Engineer: The target is the flagella synthesis protein FlgN from Pseudoteredinibacter.

Target sequence: MSNPLARENQNKRAASASTLAIADLVDQDLTSSLALLHLLEKEQEALQERDHEYLRELLEEKTSLLNTLDAGSVQRAEILRELQQPNDQYAWESLIDAMGDADLKDHWQSLKDTIAQCQQLNEINGKIIARSQQTVQSLMQLLRGQDANQNLYTASGQTNSSGSINSSAIQA

Starting minibinder: MDKFSDSWRDWRRQIRENIKYQEELIEAVELFELIEELVKGNPKYGKKLIEFVIEEFKDFRKESEQLKKQQKRRIKKILR

Structure prediction before any mutation:
Amino acid sequence: MSNPLARENQNKRAASASTLAIADLVDQDLTSSLALLHLLEKEQEALQERDHEYLRELLEEKTSLLNTLDAGSVQRAEILRELQQPNDQYAWESLIDAMGDADLKDHWQSLKDTIAQCQQLNEINGKIIARSQQTVQSLMQLLRGQDANQNLYTASGQTNSSGSINSSAIQA
Amino acid sequence: MDKFSDSWRDWRRQIRENIKYQEELIEAVELFELIEELVKGNPKYGKKLIEFVIEEFKDFRKESEQLKKQQKRRIKKILR
Repeated sequence: MSNPLARENQNKRAASASTLAIADLVDQDLTSSLALLHLLEKEQEALQERDHEYLRELLEEKTSLLNTLDAGSVQRAEILRELQQPNDQYAWESLIDAMGDADLKDHWQSLKDTIAQCQQLNEINGKIIARSQQTVQSLMQLLRGQDANQNLYTASGQTNSSGSINSSAIQA
Repeated sequence: MDKFSDSWRDWRRQIRENIKYQEELIEAVELFELIEELVKGNPKYGKKLIEFVIEEFKDFRKESEQLKKQQKRRIKKILR
């Protein structure tokens, strides 16, 4: 059984160290999320301009930012665990409110707003990607049909598709 | 229950999904651009390149620099 006085001192020290960690993590996540938002804006522009070389550079940066944000989620779960709180939004927001830091609360709200903007922009960019994929798939289907017609016109002047073994170039 | 992680994991997962689709799109566009350059002076190569692209598109599930280099080498061999 824990000593009540030692437990109270441990909670005060853990809360103070975790308070600094909470503020630092919110600021780190806000910085990363703002960078991701700007990246998604550049991605949309590159998609519309079909600048695939730039898109490849942006994909590398996007992956790095997503990995940093994933690490932030792990750190948040660790802070909540050390404070004996459940890993949920109510617990996190309750900790922020209890700190009484108006700047931290503003930064947390800004982070939530930034995430919502990233989600919206990613949905728009996803629609552009899906339309482009449909175009590529349609071109592939057209080329397959054009290739079959070319075989009929160029292979002989005689169509043999139903019976000629000499048309043995018809293979899947 | 991890409701906070679910919300944040969900939106990042959707962004990661678009990365996969975007990588596939970029590779297809790069292959079409290579075909366009190689065919400019010789329509005969266009048919061979179309057949190559159709076959390579079936395998467009992986993203790597090694795969890109392999595709370029295979196209050059086809056009010899």

Analyst: All structures and binding effects here are predictions, so experiments might show something different.

Engineer: What does W8M/N18T do to binding?

Analyst: Predicted binding holds steady, so the starting design remains the parent sequence. On the binder's first helix, Met8 keeps the tryptophan's contacts with target Trp108 and Ile115 but loses Arg76 and Leu111. Binder Thr18 still hydrogen-bonds to target Asn122, though no longer to its backbone.

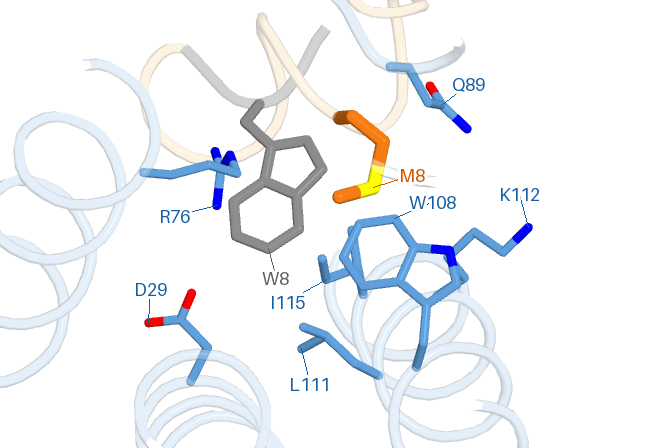
W8M near target Arg76, Trp108 and Ile115, with the old side chain gray, the new one orange and target residues blue. In every panel, a dashed line is a polar contact in that particular model; the text counts only contacts that most of the models share.

Engineer: What verdict would you give I19Y/Q22R?

Analyst: Strongly unfavourable; predicted binding falls sharply, and the candidate is dropped. Binder Ile19 lay against target Leu59 and Lys62, and binder Gln22 against target Glu43, Leu59 and Ile129. The larger replacements may crowd this patch, but without a reliable modelled complex, neither can be singled out.

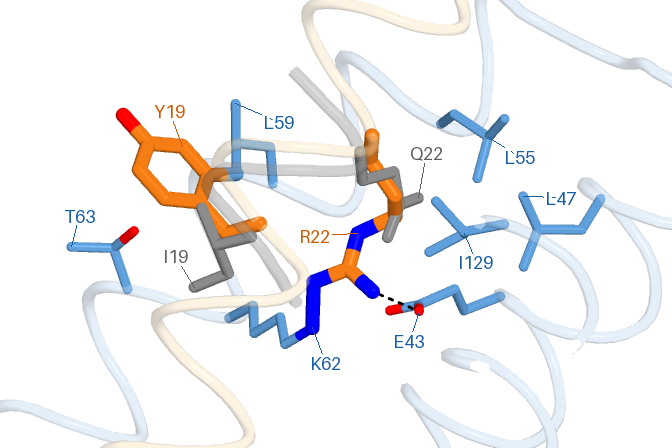
I19Y/Q22R with target Glu43, Leu59, Lys62 and Ile129.

Engineer: Should I expect I26L/A28S to boost binding?

Analyst: Yes, a boost is predicted, and this becomes the parent sequence. Binder Leu26 meets target His52, Leu55 and Arg56, as isoleucine did. Where alanine only grazed target Val136, binder Ser28 rests against it and hydrogen-bonds to target Gln133. That hydroxyl may help, though the paired mutation and a shifted pose leave the cause uncertain.

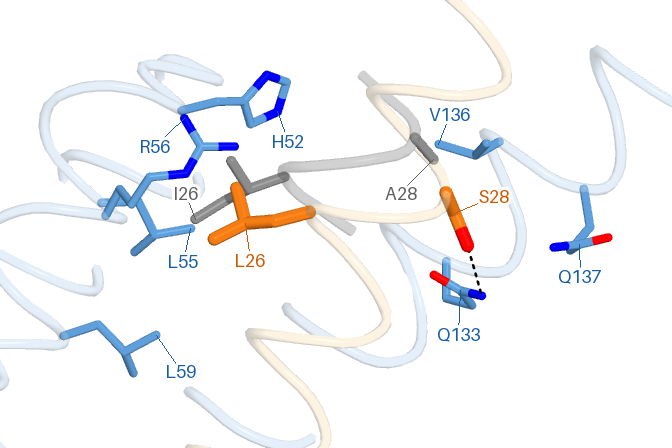
I26L/A28S with target His52, Leu55, Gln133 and Val136.

Engineer: What does K3L/Q22A do?

Analyst: It strengthens predicted binding and is carried forward. In the binder's opening loop, Lys3 had no stable partner. Leu3 nestles against target Arg76, Trp108 and Leu111, and its backbone hydrogen-bonds to target Arg76 and Gln89. Binder Ala22 gives up hydrogen bonds to target Glu43 and Lys62 but keeps Leu59 and Ile129. The new hydrophobic packing plausibly helps, but the pose moves and neither mutation is tested alone.

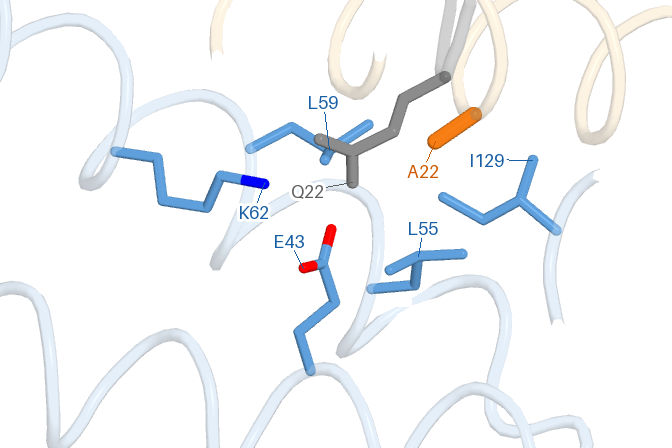
Q22A with target Glu43, Leu59, Lys62 and Ile129.

Engineer: Your verdict on Y21R/E30Q?

Analyst: Neutral in the predictions; the parent sequence stays. Binder Arg21 hydrogen-bonds to the backbone of target Gly126, whereas tyrosine only brushed Ile129. Binder Gln30 loses glutamate's salt bridge to target Arg56, so the effects may cancel or both be small.

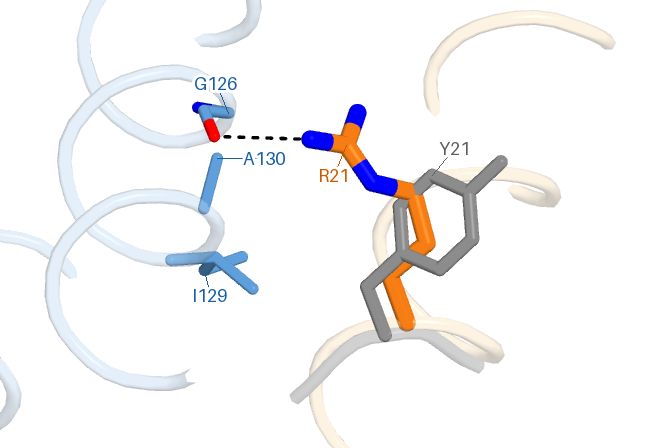
Y21R with target Gly126 and Ile129.

Engineer: Should E56Q/R74H boost binding?

Analyst: No, expect no change, and neither is kept. Both positions lie on the binder's second helix, without lasting target contact before or after.

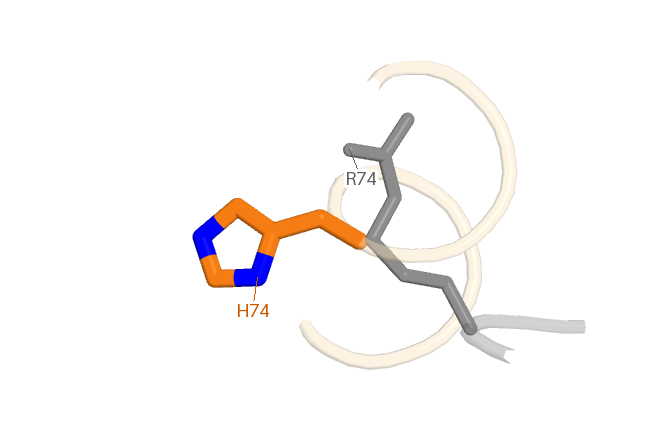
R74H, with the old binder overlaid on the new pose and no target residue close enough to draw.

Engineer: What does V39I/R74E do?

Analyst: Nothing notable to predicted binding, so the parent sequence stands. Both binder positions were unengaged. Ile39 now reaches target Leu143 and Glu74 skims target Gln120, apparently too little to matter.

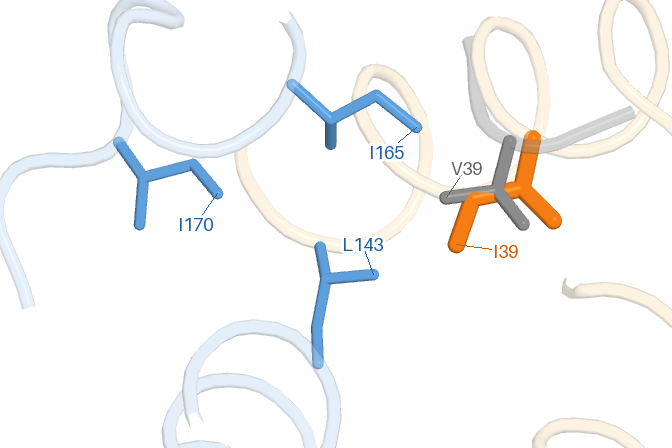
V39I with target Leu143, Ile165 and Ile170.

Engineer: How would you judge V29T/E63Q?

Analyst: Neutral; modelled binding is flat, and neither is retained. Binder Thr29, similar in shape to valine, preserves the contact with target His52. Binder position 63 stays out of the interface.

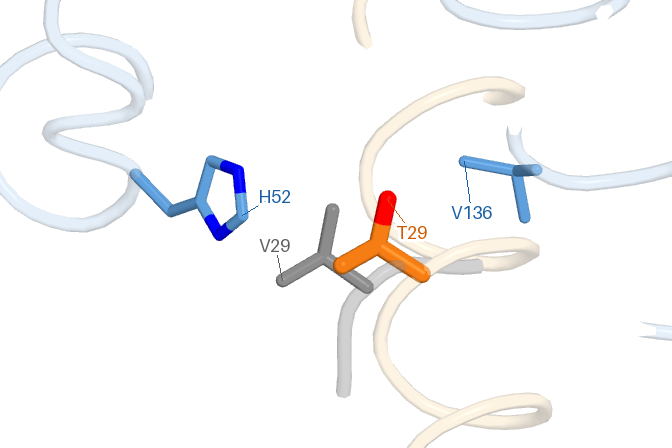
V29T with target His52 and Val136.

Engineer: Should I expect a boost from E30L/R74K?

Analyst: No, expect the same binding and the same parent sequence. Binder Leu30 cannot form the salt bridge to target Arg56, while binder position 74 remains free. That bridge again looks dispensable.

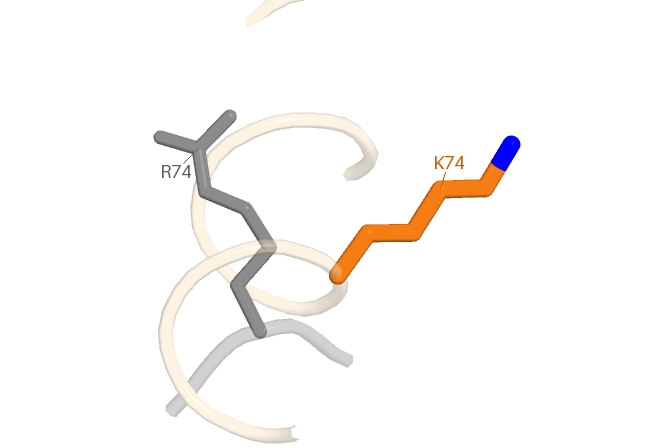
R74K, with the old binder overlaid on the new pose and no target residue in range.

Engineer: What does A22I/L34K do?

Analyst: Predicted binding holds steady, so the candidate is set aside. Binder Ile22 adds target Glu43 and Leu55 to alanine's contacts, and binder position 34 stays unengaged. Position 22 therefore seems to have room for more than alanine.

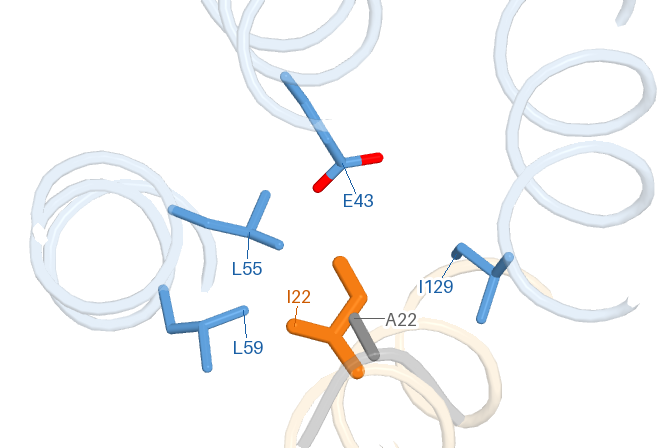
A22I with target Glu43, Leu55, Leu59 and Ile129.

Engineer: What is your verdict on E24R/Y45W?

Analyst: Neutral by prediction; neither is adopted. Binder position 24 only grazes target Gln133 with either charge, and neither ring at binder loop position 45 settles on the target.

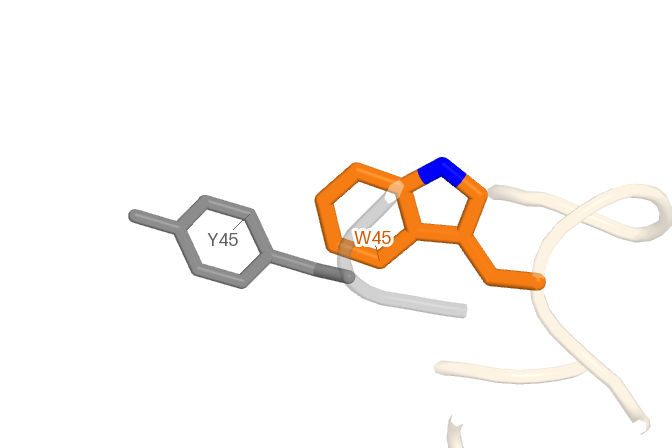
Y45W, with the old binder overlaid on the new pose and no target residue near enough to show.

Engineer: Should V29L/F60N improve binding?

Analyst: No change is expected, so the parent sequence stays. The longer binder Leu29 keeps target His52 and adds Val136, without evident benefit. Binder position 60 has no stable partner either way.

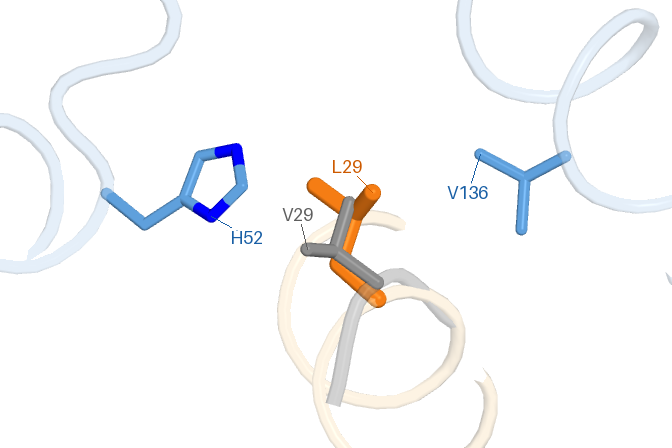
V29L with target His52 and Val136.

Engineer: What does V39Y/V53W do?

Analyst: Computed binding stays level, and neither is kept. Both binder positions gain partners: Tyr39 hydrogen-bonds to target Asp147, and Trp53 lies against target Arg50, Thr135 and Leu139. The contacts don't explain why no gain follows.

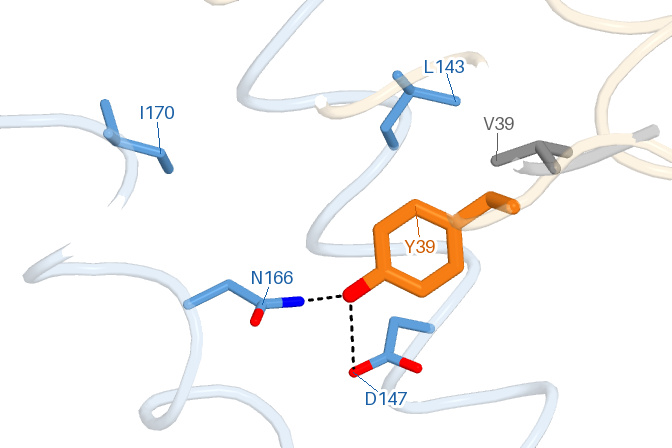
V39Y with target Leu143 and Asp147.

Engineer: How would you rate F4Y/Q71R?

Analyst: Neutral; predicted binding is flat, and the parent sequence stands. Binder Phe4 touched target Arg76, Leu80, Asn87, Asp88, Gln89 and Trp92; tyrosine retains only Asp88 and Gln89. The pose shifts and binder Trp8 gains contacts, perhaps compensating. Binder position 71 remains unengaged.

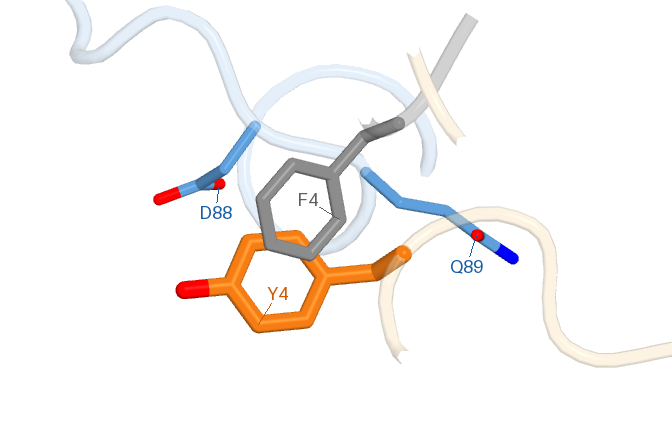
F4Y near target Asp88 and Gln89, with the old binder overlaid on the new pose.

Engineer: Should I expect Y45H/K68L to help?

Analyst: No, expect no change; neither carries forward. These binder positions, in a loop and the second helix, form no persistent target contacts in either version.

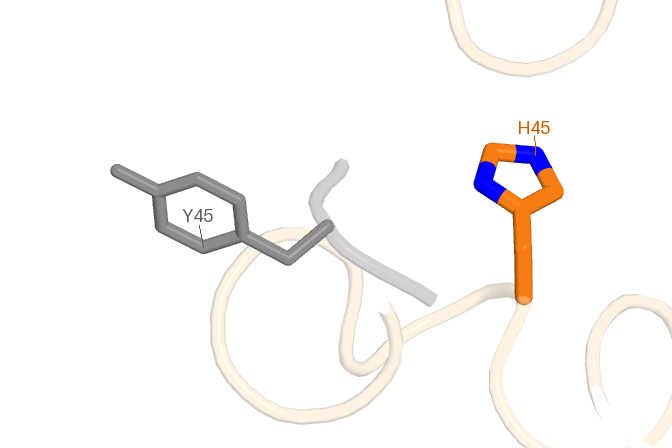
Y45H, with the old binder overlaid on the new pose and no target residue within drawing range.

Engineer: What does F60Y/S64V do?

Analyst: Predicted binding holds, as does the parent sequence. At previously idle binder positions, Tyr60 hydrogen-bonds to the backbone of target Leu47 and meets Ile128, Arg131 and Ser132, while Val64 touches target Gln48 and Ile128. Contacts lost from the binder's opening loop may offset these.

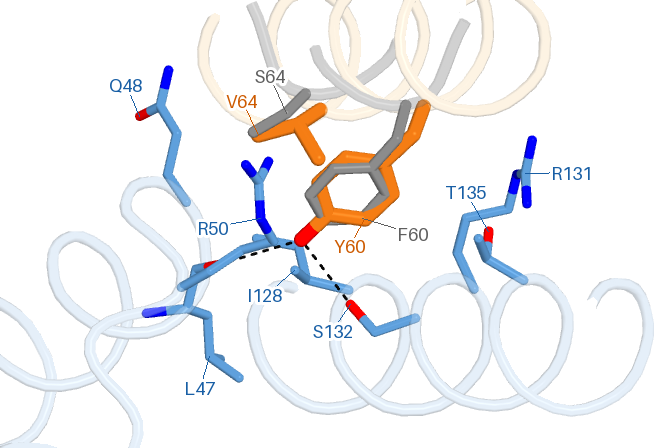
F60Y/S64V with target Leu47, Gln48, Ile128 and Arg131.

Engineer: Your verdict on I15L/L25Y?

Analyst: Neutral for modelled binding, so neither is adopted. Binder Leu15 keeps target Leu66 and Asn122 and adds Leu40. Binder Tyr25 keeps target Ser132, trades Gln133 for Leu55 and Val136, and hydrogen-bonds to His52. Again the opening loop loses contacts, possibly cancelling any gain.

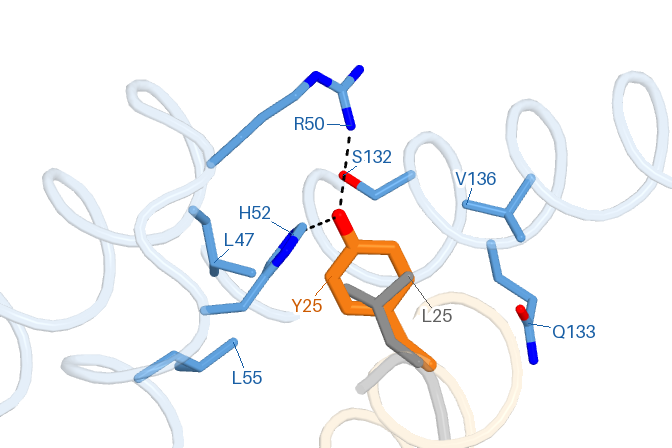
L25Y with target His52, Leu55, Ser132 and Val136.

Engineer: Should I expect W11F/F60R to boost binding?

Analyst: Yes, a boost is predicted, making this the parent sequence. The smaller binder Phe11 keeps target Ile115, Cys118 and Gln119 but loses Leu36, and binder Leu3 now reaches target Ile115. Binder Arg60, like the phenylalanine, has no stable partner. A smaller ring at 11 might let the loop settle closer, but the contacts don't establish which mutation helps.

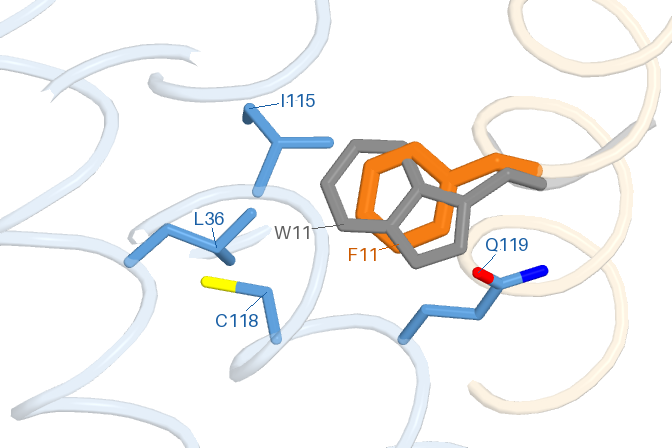
W11F with target Leu36, Ile115, Cys118 and Gln119.

Engineer: Which design is best overall?

Analyst: The one carrying K3L/W11F/Q22A/I26L/A28S/F60R, predicted to bind far better than the start, with a confidently modelled interface.

Final sequence: MDLFSDSWRDFRRQIRENIKYAEELLESVELFELIEELVKGNPKYGKKLIEFVIEEFKDRRKESEQLKKQQKRRIKKILR

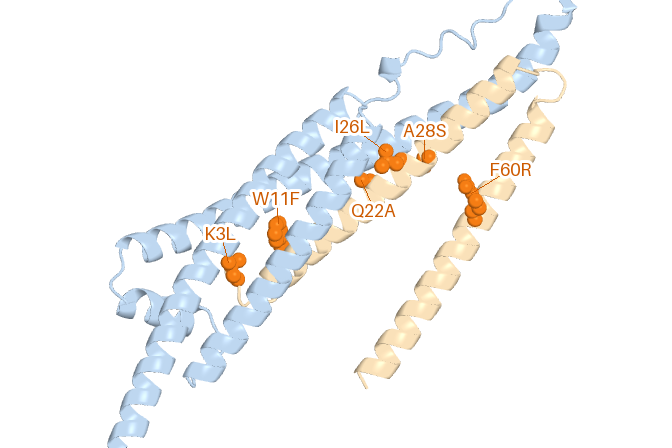
The final complex, with the target pale blue, the binder pale orange and side chains that differ from the start as orange spheres.

Engineer: What does this target want from a binder?

Analyst: The predictions favor hydrophobic binder residues Leu3, Phe4, Trp8 and Phe11 across the target surface containing Trp92, Trp108, Leu111 and Ile115. Along the first helix, aliphatic Ile15, Ile19, Ala22 and Leu26 cover target Leu66, Leu59 and Leu55. Polar contacts flank them: binder Arg12 and Arg16 pair with target Asp70, binder Asn18 with target Asn122, and binder Ser28 with target Gln133 and Gln137. Farther along, binder Phe32 covers target Leu139, Met140 and Leu143.

Every gain comes from paired mutations, so individual credit is uncertain. The predictions argue against combining tyrosine at binder position 19 with arginine at 22, and show no reward for extra contacts that come with a looser opening loop.